# Editing an antibody Fv against peptide deformylase

The target, peptide deformylase from Desulfovibrionales: MRLEILKYPEASLNEVCTRVEEVTPELKEAIDNMIETMYDDDGVGLAAPQVGLQKRLIVIDPSGPKERTALQVIINPEIIASEGKVDSEESCLSCPSFRCVIKRSEKVTVTGQDIDGNDIKIEADEFLAIVLQHEIDHLDGTLIVNRVGRLKRAMYDKKIKKWQKSTGK

The starting Fv, numbered sequentially along each chain: VH: QVQLVQSGPEVKKPGTSMKISCKASGFNFRNYTMQWVRQARGQRLEWIGWITADDDFTNYAQKFQERVTITRDMSTSTAYMELSSLRSEDTAVYYCAALGQGPGRKLYWGQGTLVTVSS VL: DIQMTQSPSSLSASVGDRVTITCRASQSIDLSLNWYQQKPGRAPKLLIYAASSLQSGVPSRFSGSGSGTDFTLTISSLQPEDFATYYCQQSDFLGTTFGQGTKLEIK

In silico complex, binder last:
């Protein structure tokens, strides 16, 4: 089932998510829905808070919705090492119309658990490193709009308010 | 594969309106921002406006704000750009483009539509 | 609105030459600058995004640099297929603006 994507300035998007303590049948169903939502949105990643679940959980597939050959479910992901700097142009369905260039680490090492509770470790570079950092930011309440200067964010806030009023959203 | 197919060339009289379609295939139409850009002969590329992914927010260049409407129809995966009160300087090739969401850069262009405005 | 000014408006060069095209923004746009190549009768082709990131499938002889207000597109060794007009573009959530273009002619 495709889930609704929460949109900035929804307050829960800026809250820090809590750890997953156990993988219940309910959580597995939520994970399945997140995976479907990610692919339906033509995405390569989705974080739980984007669908209203305030848990430290992400789904990614850098191979994309057509190939679907690199799906990973990462529970309690944590960046334990990072290296280098790269400029990344990013957008996010939770941030309407917003596209910006931000700094990311060129390489990251991420730990967490898979859906069965097994420890996993991912050493990532290039696109995968960017996707992981983007989705993990969501778990810490950080959106790409939070990574730009205060003036630009204030301008975006005004524009979002105007758009929402004009569409009744 | 991704494809954007625009409607055919048009010849219009000043003071009338024109409406160009851009039919998309090969991607989830709702999740792409649809943009319109034009280019008069020998002139720069000129951004007209867009309709945003998922939210359908519209934003128009100031020059066109009073004359342009960008819409889309999710059931046919088609974006539209309508320009009213046409004048000779609106003679140009009009392009649609689709820009994907998320990290990375997915950008696709339509083939262009020549609109000629002459009396 | 942000104004984008390219220099030069046109230039002629020989195969193998190093070519430099510049673009200036009327105010800081940080790294939000793209470069496009356009051949006659075709839609623009993205070369460089985010000032210096090379688009997939674009030859490595193309490179971009700069930040803030001043940006440069460089072709390190000009090839016959590089005859085209080149545009810079700034873009943000309020909209986008193109430079006036630089026509590159190959002798």
């Amino acid at each position: 089932m495709r889930l609704e994507i929460l949109k900035y300035p929804e307050a829960s998007l800026n809250e820090v998510c809590t750890r997953v303590e156990e993988v219940t049948p309910e959580l597995k169903e939520a994970i399945d829905n997140m995976i479907e939502t990610m692919y339906d949105d033509d995405g390569v990643g989705l974080a739980a808070p984007q669908v209203g679940l305030q848990k430290r959980l992400i789904v990614i597939d850098p191979s994309g919705p057509k190939e679907r050959t690199a799906l990973q479910v990462i529970i309690n992901p944590e960046i334990i090492a990072s290296e280098g700097k790269v400029d990344s142009e990013e957008s996010c369905l939770s941030c309407p119309s917003f596209r910006c260039v931000i700094k990311r680490s060129e390489k990251v090492t991420v730990t967490g658990q898979d859906i069965d509770g097994n420890d996993i470790k991912i050493e990532a570079d290039e696109f995968l490193a960017i996707v992981l950092q983007h989705e993990i930011d969501h778990l810490d309440g950080t959106l790409i709009v939070n990574r730009v200067g205060r003036l630009k964010r204030a301008m975006y806030d005004k524009k979002i308010k105007k758009w929402q009023k004009s569409t009744g959203k | 594969q991704v494809q954007l197919v625009q409607s055919g060339p048009e010849v219009k009289k000043p003071g009338t309106s024109m409406k160009i379609s851009c039919k998309a295939s090969g991607f989830n139409f709702r999740n792409y921002t649809m943009q319109w850009v034009r280019q008069a002969r020998g002139q720069r590329l000129e951004w007209i406006g867009w309709i945003t992914a998922d939210d359908d927010f519209t934003n128009y260049a100031q020059k066109f704000q009073e004359r342009v409407t960008i819409t889309r129809d999710m059931s046919t995966s088609t974006a539209y750009m309508e320009l009213s009160s046409l004048r000779s300087e609106d003679t140009a090739v009009y392009y649609c483009a689709a820009l994907g969401q998320g990290p990375g850069r997915k950008l696709y262009w339509g083939q262009g539509t020549l609109v000629t405005v002459s009396s | 609105d942000i104004q984008m000014t390219q220099s030069p408006s046109s230039l002629s060069a020989s195969v193998g030459d190093r070519v430099t095209i510049t673009c200036r923004a009327s105010q800081s746009i940080d790294l939000s600058l793209n470069w496009y190549q356009q051949k006659p009768g075709r839609a623009p082709k993205l070369l460089i995004y985010a000032a210096s990131s090379l688009q997939s499938g674009v030859p490595s002889r193309f490179s971009g640099s700069g930040s803030g207000t001043d940006f440069t597109l460089t072709i390190s060794s000009l090839q016959p297929e590089d005859f085209a007009t080149y545009y810079c573009q700034q873009s943000d959530f309020l909209g986008t603006t193109f430079g006036q273009g630089t026509k590159l002619e190959i002798k």

All structures and binding outcomes were predicted from modeled interfaces, not measured.

## Step 1: H:tyrosine 32 to aspartate, H:alanine 53 to threonine

When the binder's heavy chain (H:) received Asp32 and Thr53, predicted binding fell sharply. H:Tyr32 had hydrogen-bonded to target Asp42 and rested against it, while H:Ala53 had no stable contact. The variant could not be placed reliably, but an aspartate facing Asp42 would plausibly be repelled. Both edits were discarded.

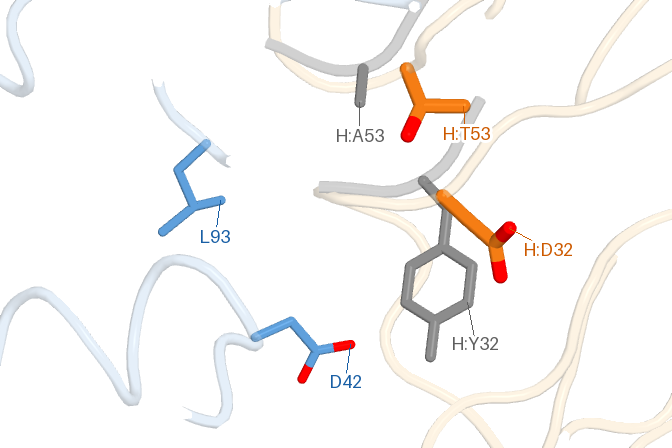
H:tyrosine 32 to aspartate and H:alanine 53 to threonine, with old side chains gray, new ones orange, and target Asp42 and Leu93 blue. Throughout, dashed lines are the polar contacts of just the one model drawn; some don't hold up in repeat predictions, and the text doesn't count them.

## Step 2: H:glycine 104 to phenylalanine, H:arginine 105 to leucine

With H:Phe104 and H:Leu105, modeled binding deteriorated greatly relative to the start. The new side chains met target Phe127 and Arg99, respectively, but the salt bridge from H:Arg105 to target Glu89 disappeared. The binder also shifted, breaking the bridge between H:Asp55 and target Lys7. The added packing apparently could not repay these losses, and the pair was dropped.

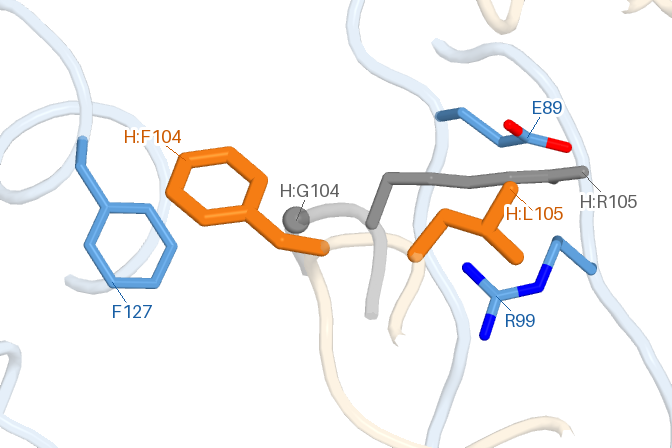
H:glycine 104 to phenylalanine and H:arginine 105 to leucine, with target Glu89, Arg99 and Phe127.

## Step 3: H:asparagine 31 to histidine, H:tyrosine 32 to lysine

The mutant carrying H:His31 and H:Lys32 was predicted to be strongly affinity-reducing and was set aside. The histidine hydrogen-bonded to target Arg2 and Asp41 but lacked the asparagine's bonds to the backbone of Asp40 and Asp41. The lysine replaced the tyrosine's hydrogen bond and packing with a salt bridge to target Asp42. Complementary charge alone seemed insufficient for this acidic patch.

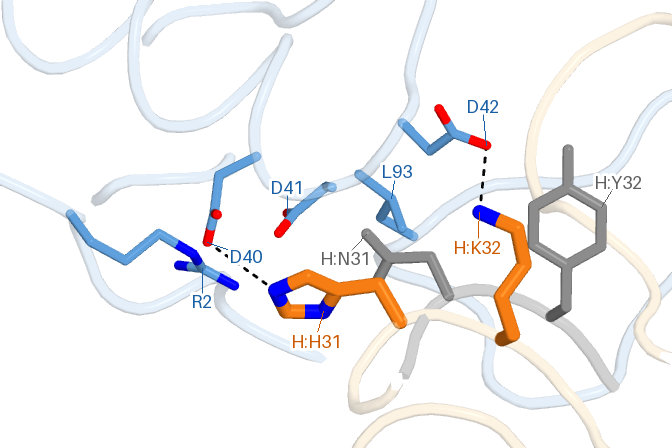
H:asparagine 31 to histidine and H:tyrosine 32 to lysine, with target Arg2, Asp40, Asp41 and Asp42.

## Step 4: L:leucine 31 to isoleucine, L:phenylalanine 93 to arginine

When the light chain (L:) received Ile31 and Arg93, expected binding dropped steeply. L:Leu31 had touched target Asp87 and Val101, and L:Phe93 had nestled among target Ser97, Phe98, Met155, Tyr156 and Lys159. No dependable model of the new complex emerged, although arginine would probably suit that partly hydrophobic, partly basic surface poorly. Neither edit was kept.

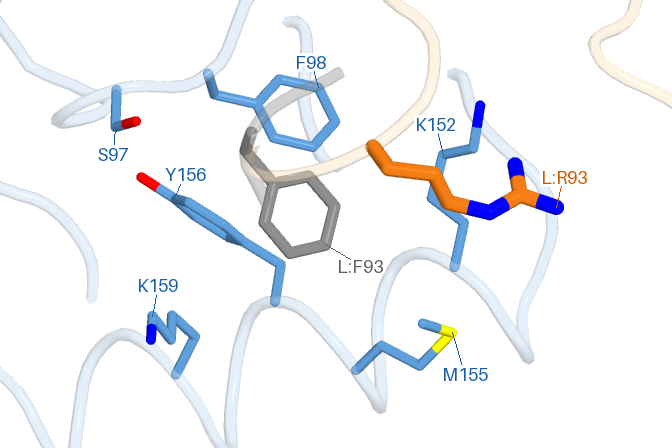
L:phenylalanine 93 to arginine, overlaid on the earlier pose, with target Phe98, Met155, Tyr156 and Lys159.

## Step 5: H:tyrosine 32 to asparagine, H:arginine 105 to lysine

With H:Asn32 and H:Lys105, computed binding deteriorated relative to the start, which remained the best design so far. Neither replacement held a stable contact, so these positions lost their links to target Asp42 and Glu89. Lysine preserved the positive charge but perhaps lacked the reach and hydrogen-bonding geometry of arginine.

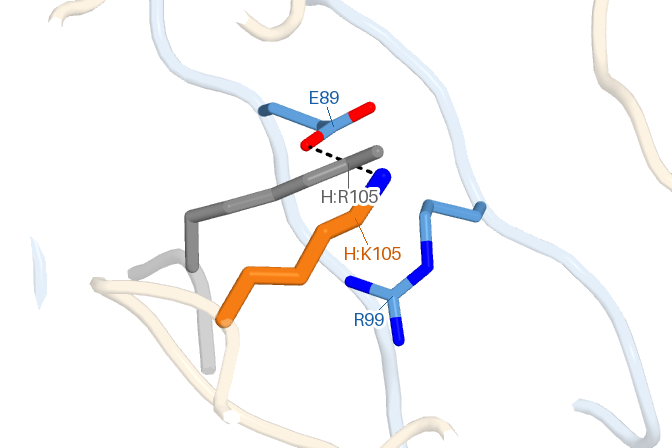
H:arginine 105 to lysine, with target Glu89 and Arg99.

## Step 6: H:glycine 100 to aspartate, H:glycine 104 to asparagine

The prediction classed the H:Asp100 and H:Asn104 mutant as strongly affinity-reducing, and it was rejected. In CDR-H3, the backbone of H:Gly100 had hydrogen-bonded to target Arg99, while H:Gly104 only grazed the surface. The variant's placement was uncertain. Glycine permits tight turns and close approaches, so added side chains may have distorted the loop.

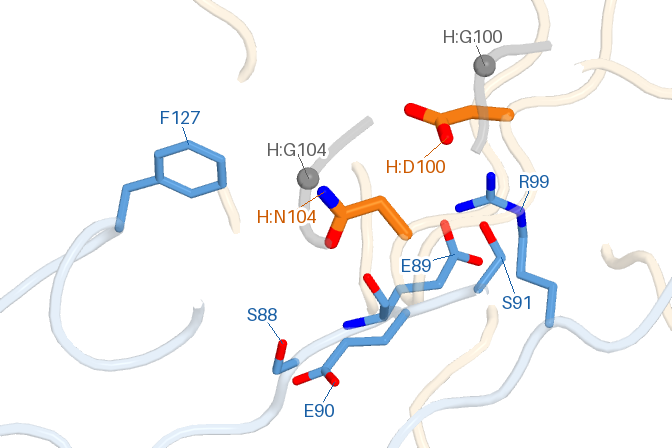
H:glycine 100 to aspartate and H:glycine 104 to asparagine, overlaid on the earlier pose, with target Glu89, Arg99 and Phe127.

## Step 7: H:asparagine 31 to leucine, L:alanine 50 to asparagine

When H:Leu31 and L:Asn50 were introduced, predicted binding stayed about flat. The leucine exchanged hydrogen bonds for packing against target Asp41 and Asp42. In CDR-L2, L:Asn50 hydrogen-bonded to target Glu89 and lay against Val101, both of which the alanine had scarcely reached. Gains and losses may have canceled, and the starting design was retained.

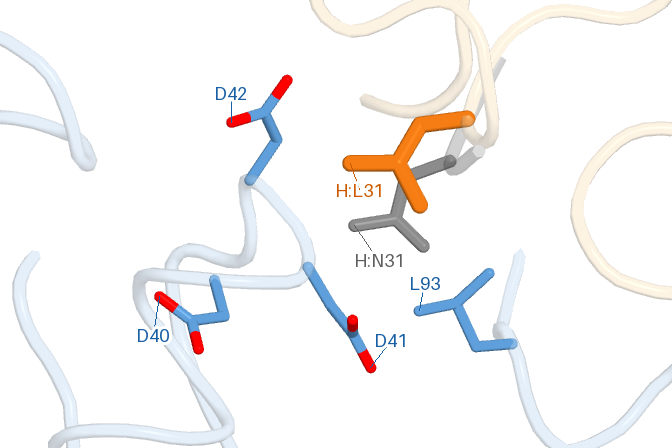
H:asparagine 31 to leucine, with target Asp40, Asp41 and Asp42.

## Step 8: H:proline 103 to leucine, L:serine 32 to leucine

With H:Leu103 and L:Leu32, modeled binding improved over the start. The CDR-H3 proline had touched target Val44 and Phe127, whereas its replacement reached Glu90, Phe127, Val131 and His134. L:Leu32 met target Cys100, where serine had made no lasting contact. Fuller nonpolar packing probably helped, though neither edit could be credited alone. Both were carried forward into the new best design so far.

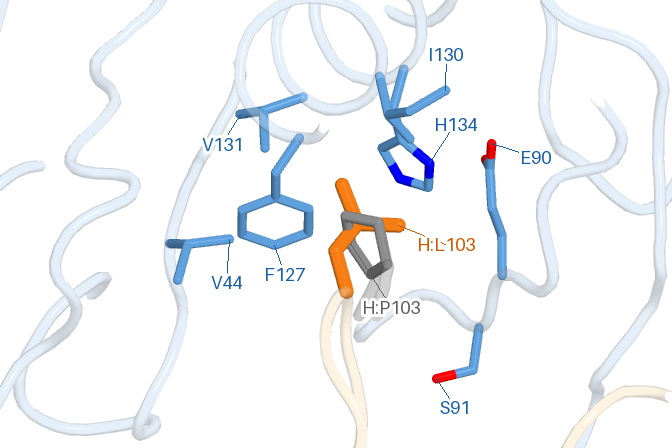
H:proline 103 to leucine, with target Val44, Glu90, Phe127, Val131 and His134.

## Step 9: H:leucine 103 to phenylalanine, L:alanine 50 to glutamate

Against the step 8 design, the H:Phe103 and L:Glu50 mutant was computed to be strongly affinity-reducing. The ring touched target Val44 and Ile130 but lost Val131 and His134, and the binder moved. L:Glu50 gained a salt bridge to target Lys152 but brought its negative charge close to Glu89. Excess bulk, repulsion or both could have been responsible, and the pair was discarded.

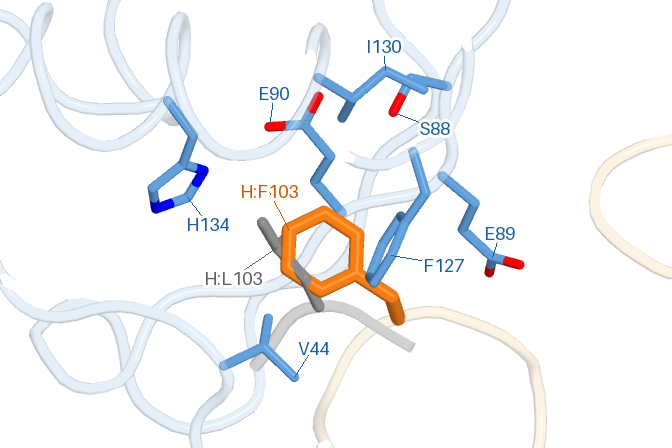
H:leucine 103 to phenylalanine, with target Val44, Glu90, Phe127 and Ile130.

## Step 10: H:lysine 106 to histidine, L:leucine 31 to threonine

When H:His106 and L:Thr31 were applied, expected binding went down. H:Lys106 had held target Asp42 through a salt bridge and a bond to its backbone; histidine, shorter and usually neutral, kept neither. The threonine merely brushed target Val101, where leucine had covered both Val101 and Asp87. Either loss might have mattered, and neither edit was retained.

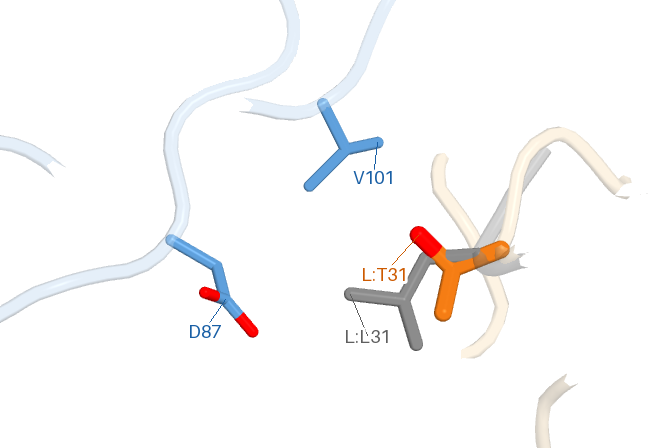
L:leucine 31 to threonine, with target Asp87 and Val101.

## Step 11: H:leucine 99 to alanine, L:leucine 31 to lysine

The H:Ala99 and L:Lys31 mutant was predicted to be roughly affinity-neutral and was not adopted. Alanine gave up the contact with target Arg99. The lysine, however, preserved packing against target Asp87 and Val101 and added a salt bridge to Asp87, while L:Leu32 picked up Arg99 and Val101. These additions may have offset the loss.

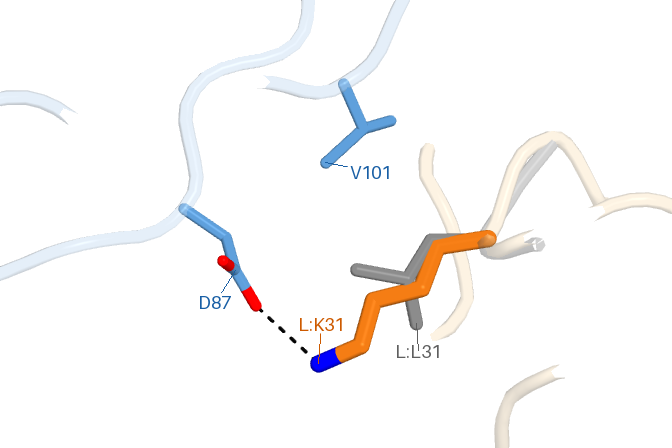
L:leucine 31 to lysine, with target Asp87 and Val101.

## Step 12: H:glycine 102 to isoleucine, L:leucine 32 to phenylalanine

With H:Ile102 and L:Phe32, computed binding deteriorated severely relative to the best design so far. The backbone of H:Gly102 had hydrogen-bonded to target Ser91, and L:Leu32 had rested on target Cys100. Either larger residue might have crowded the interface, but no trustworthy structure was available to show it. Both edits were dropped.

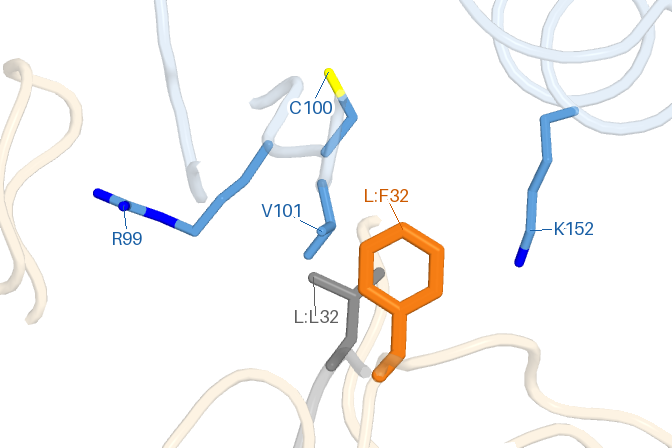
L:leucine 32 to phenylalanine, with target Arg99, Cys100 and Val101.

## Step 13: H:glycine 100 to proline, H:leucine 103 to valine

When H:Pro100 and H:Val103 were introduced, predicted binding declined. The backbone hydrogen bond from position 100 to target Arg99 vanished, possibly because proline constrained the loop. The shorter valine reached only target Val44, abandoning the leucine's partners. The step 8 design stood.

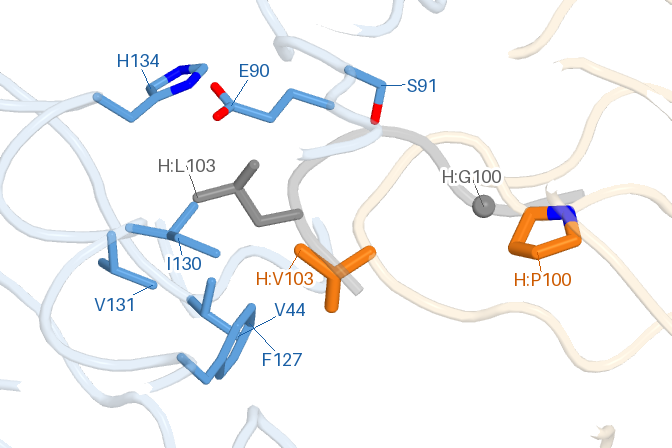
H:glycine 100 to proline and H:leucine 103 to valine, with target Val44, Phe127, Val131 and His134.

## Step 14: H:phenylalanine 57 to tyrosine, L:leucine 94 to phenylalanine

The H:Tyr57 and L:Phe94 mutant was modeled as essentially affinity-neutral and was not kept. In CDR-H2, tyrosine retained target Trp163 and Thr167 while trading Gln164 for Pro96. L:Phe94 kept target Lys159 and added Met155. This surface appeared to accept larger side chains without rewarding them.

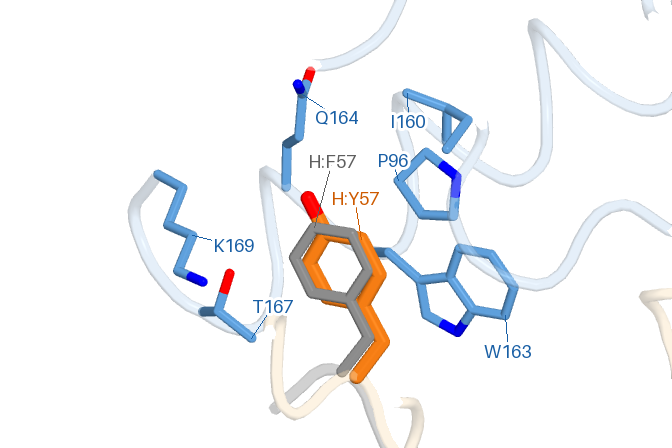
H:phenylalanine 57 to tyrosine, with target Pro96, Trp163, Gln164 and Thr167.

## Step 15: H:phenylalanine 57 to leucine, L:leucine 32 to isoleucine

With H:Leu57 and L:Ile32, expected binding remained about level with the best design so far, which was retained. The leucine stayed on target Trp163 and exchanged Gln164 and Thr167 for Lys159. The isoleucine touched target Arg99 instead of Cys100. H:Tyr32 and H:Lys106 also lost polar links to target Asp42, so the contacts did not fully explain the tie.

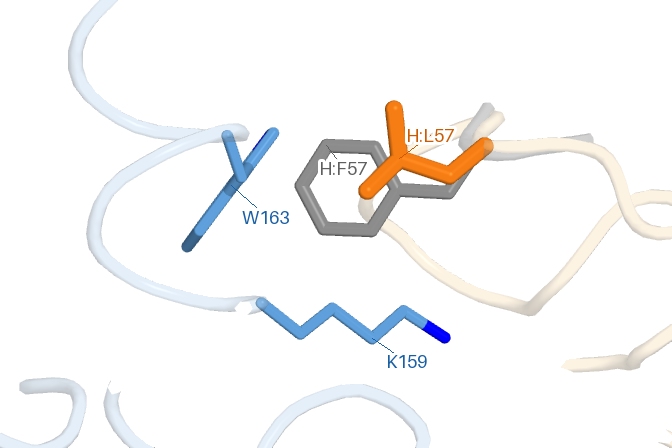
H:phenylalanine 57 to leucine, with the old binder overlaid on the new pose beside target Lys159 and Trp163.

## Step 16: H:asparagine 28 to serine, H:aspartate 55 to glutamate

When H:Ser28 and H:Glu55 were applied, predicted binding went up, and both edits were kept. Serine preserved the hydrogen bond to the backbone of target Asp40, lost the one to its side chain, and leaned on Asp41 instead. Glutamate lay against target Lys7 and Pro96 without the aspartate's salt bridge. Nearby, H:Asn31 switched its hydrogen bond to the backbone of Asp41, and H:Asp54 gained packing against Lys7. A closer fit was possible, but these mixed changes offered no clear explanation.

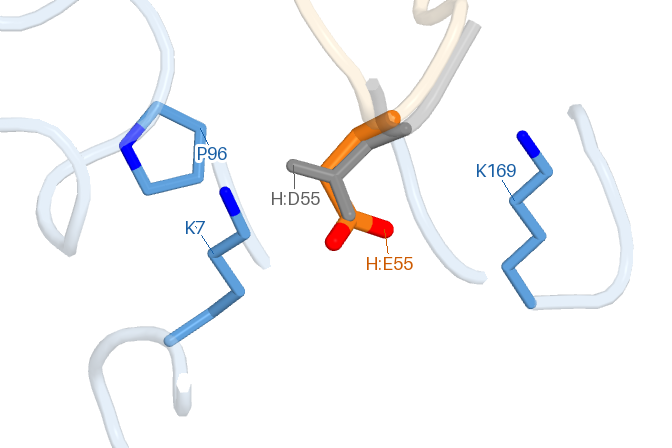
H:aspartate 55 to glutamate, with target Lys7, Pro96 and Lys169.

## The resulting design

The best design overall combined H:asparagine 28 to serine, H:aspartate 55 to glutamate, H:proline 103 to leucine and L:serine 32 to leucine. It was predicted to bind far better than the start, and its interface was modeled with confidence.

Its sequence: VH: QVQLVQSGPEVKKPGTSMKISCKASGFSFRNYTMQWVRQARGQRLEWIGWITADEDFTNYAQKFQERVTITRDMSTSTAYMELSSLRSEDTAVYYCAALGQGLGRKLYWGQGTLVTVSS VL: DIQMTQSPSSLSASVGDRVTITCRASQSIDLLLNWYQQKPGRAPKLLIYAASSLQSGVPSRFSGSGSGTDFTLTISSLQPEDFATYYCQQSDFLGTTFGQGTKLEIK

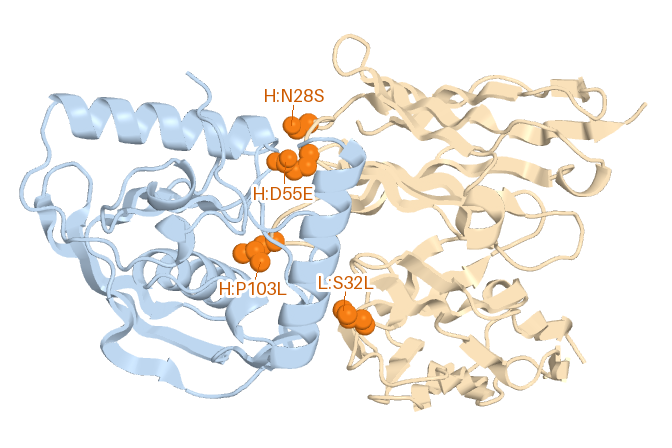
The whole final complex, with the target pale blue, the binder pale orange, and side chains changed from the start as orange spheres.

## What the predictions favored

Because edits came in pairs, preferences at single positions remained inferences. The predictions favored medium-sized aliphatic side chains at H:103, against target Phe127, Val131 and His134, and at L:32, beside target Cys100. They also favored H:Ser28 together with H:Glu55.

They supported keeping aromatic H:Tyr32 and basic H:Lys106 at target Asp42, H:Arg105 at target Glu89, and aromatic L:Phe93 against target Phe98 and Tyr156. Leucine or lysine served at L:31, and H:57 tolerated several large side chains against target Trp163.

The changes to avoid were those found in disfavored pairs: replacing H:Gly100, H:Gly102 or H:Gly104, removing the rings of H:Tyr32 or L:Phe93, shortening H:Arg105 or H:Lys106, placing phenylalanine or valine at H:103, enlarging L:32 to phenylalanine, and setting an acidic side chain beside target Asp42 or Glu89.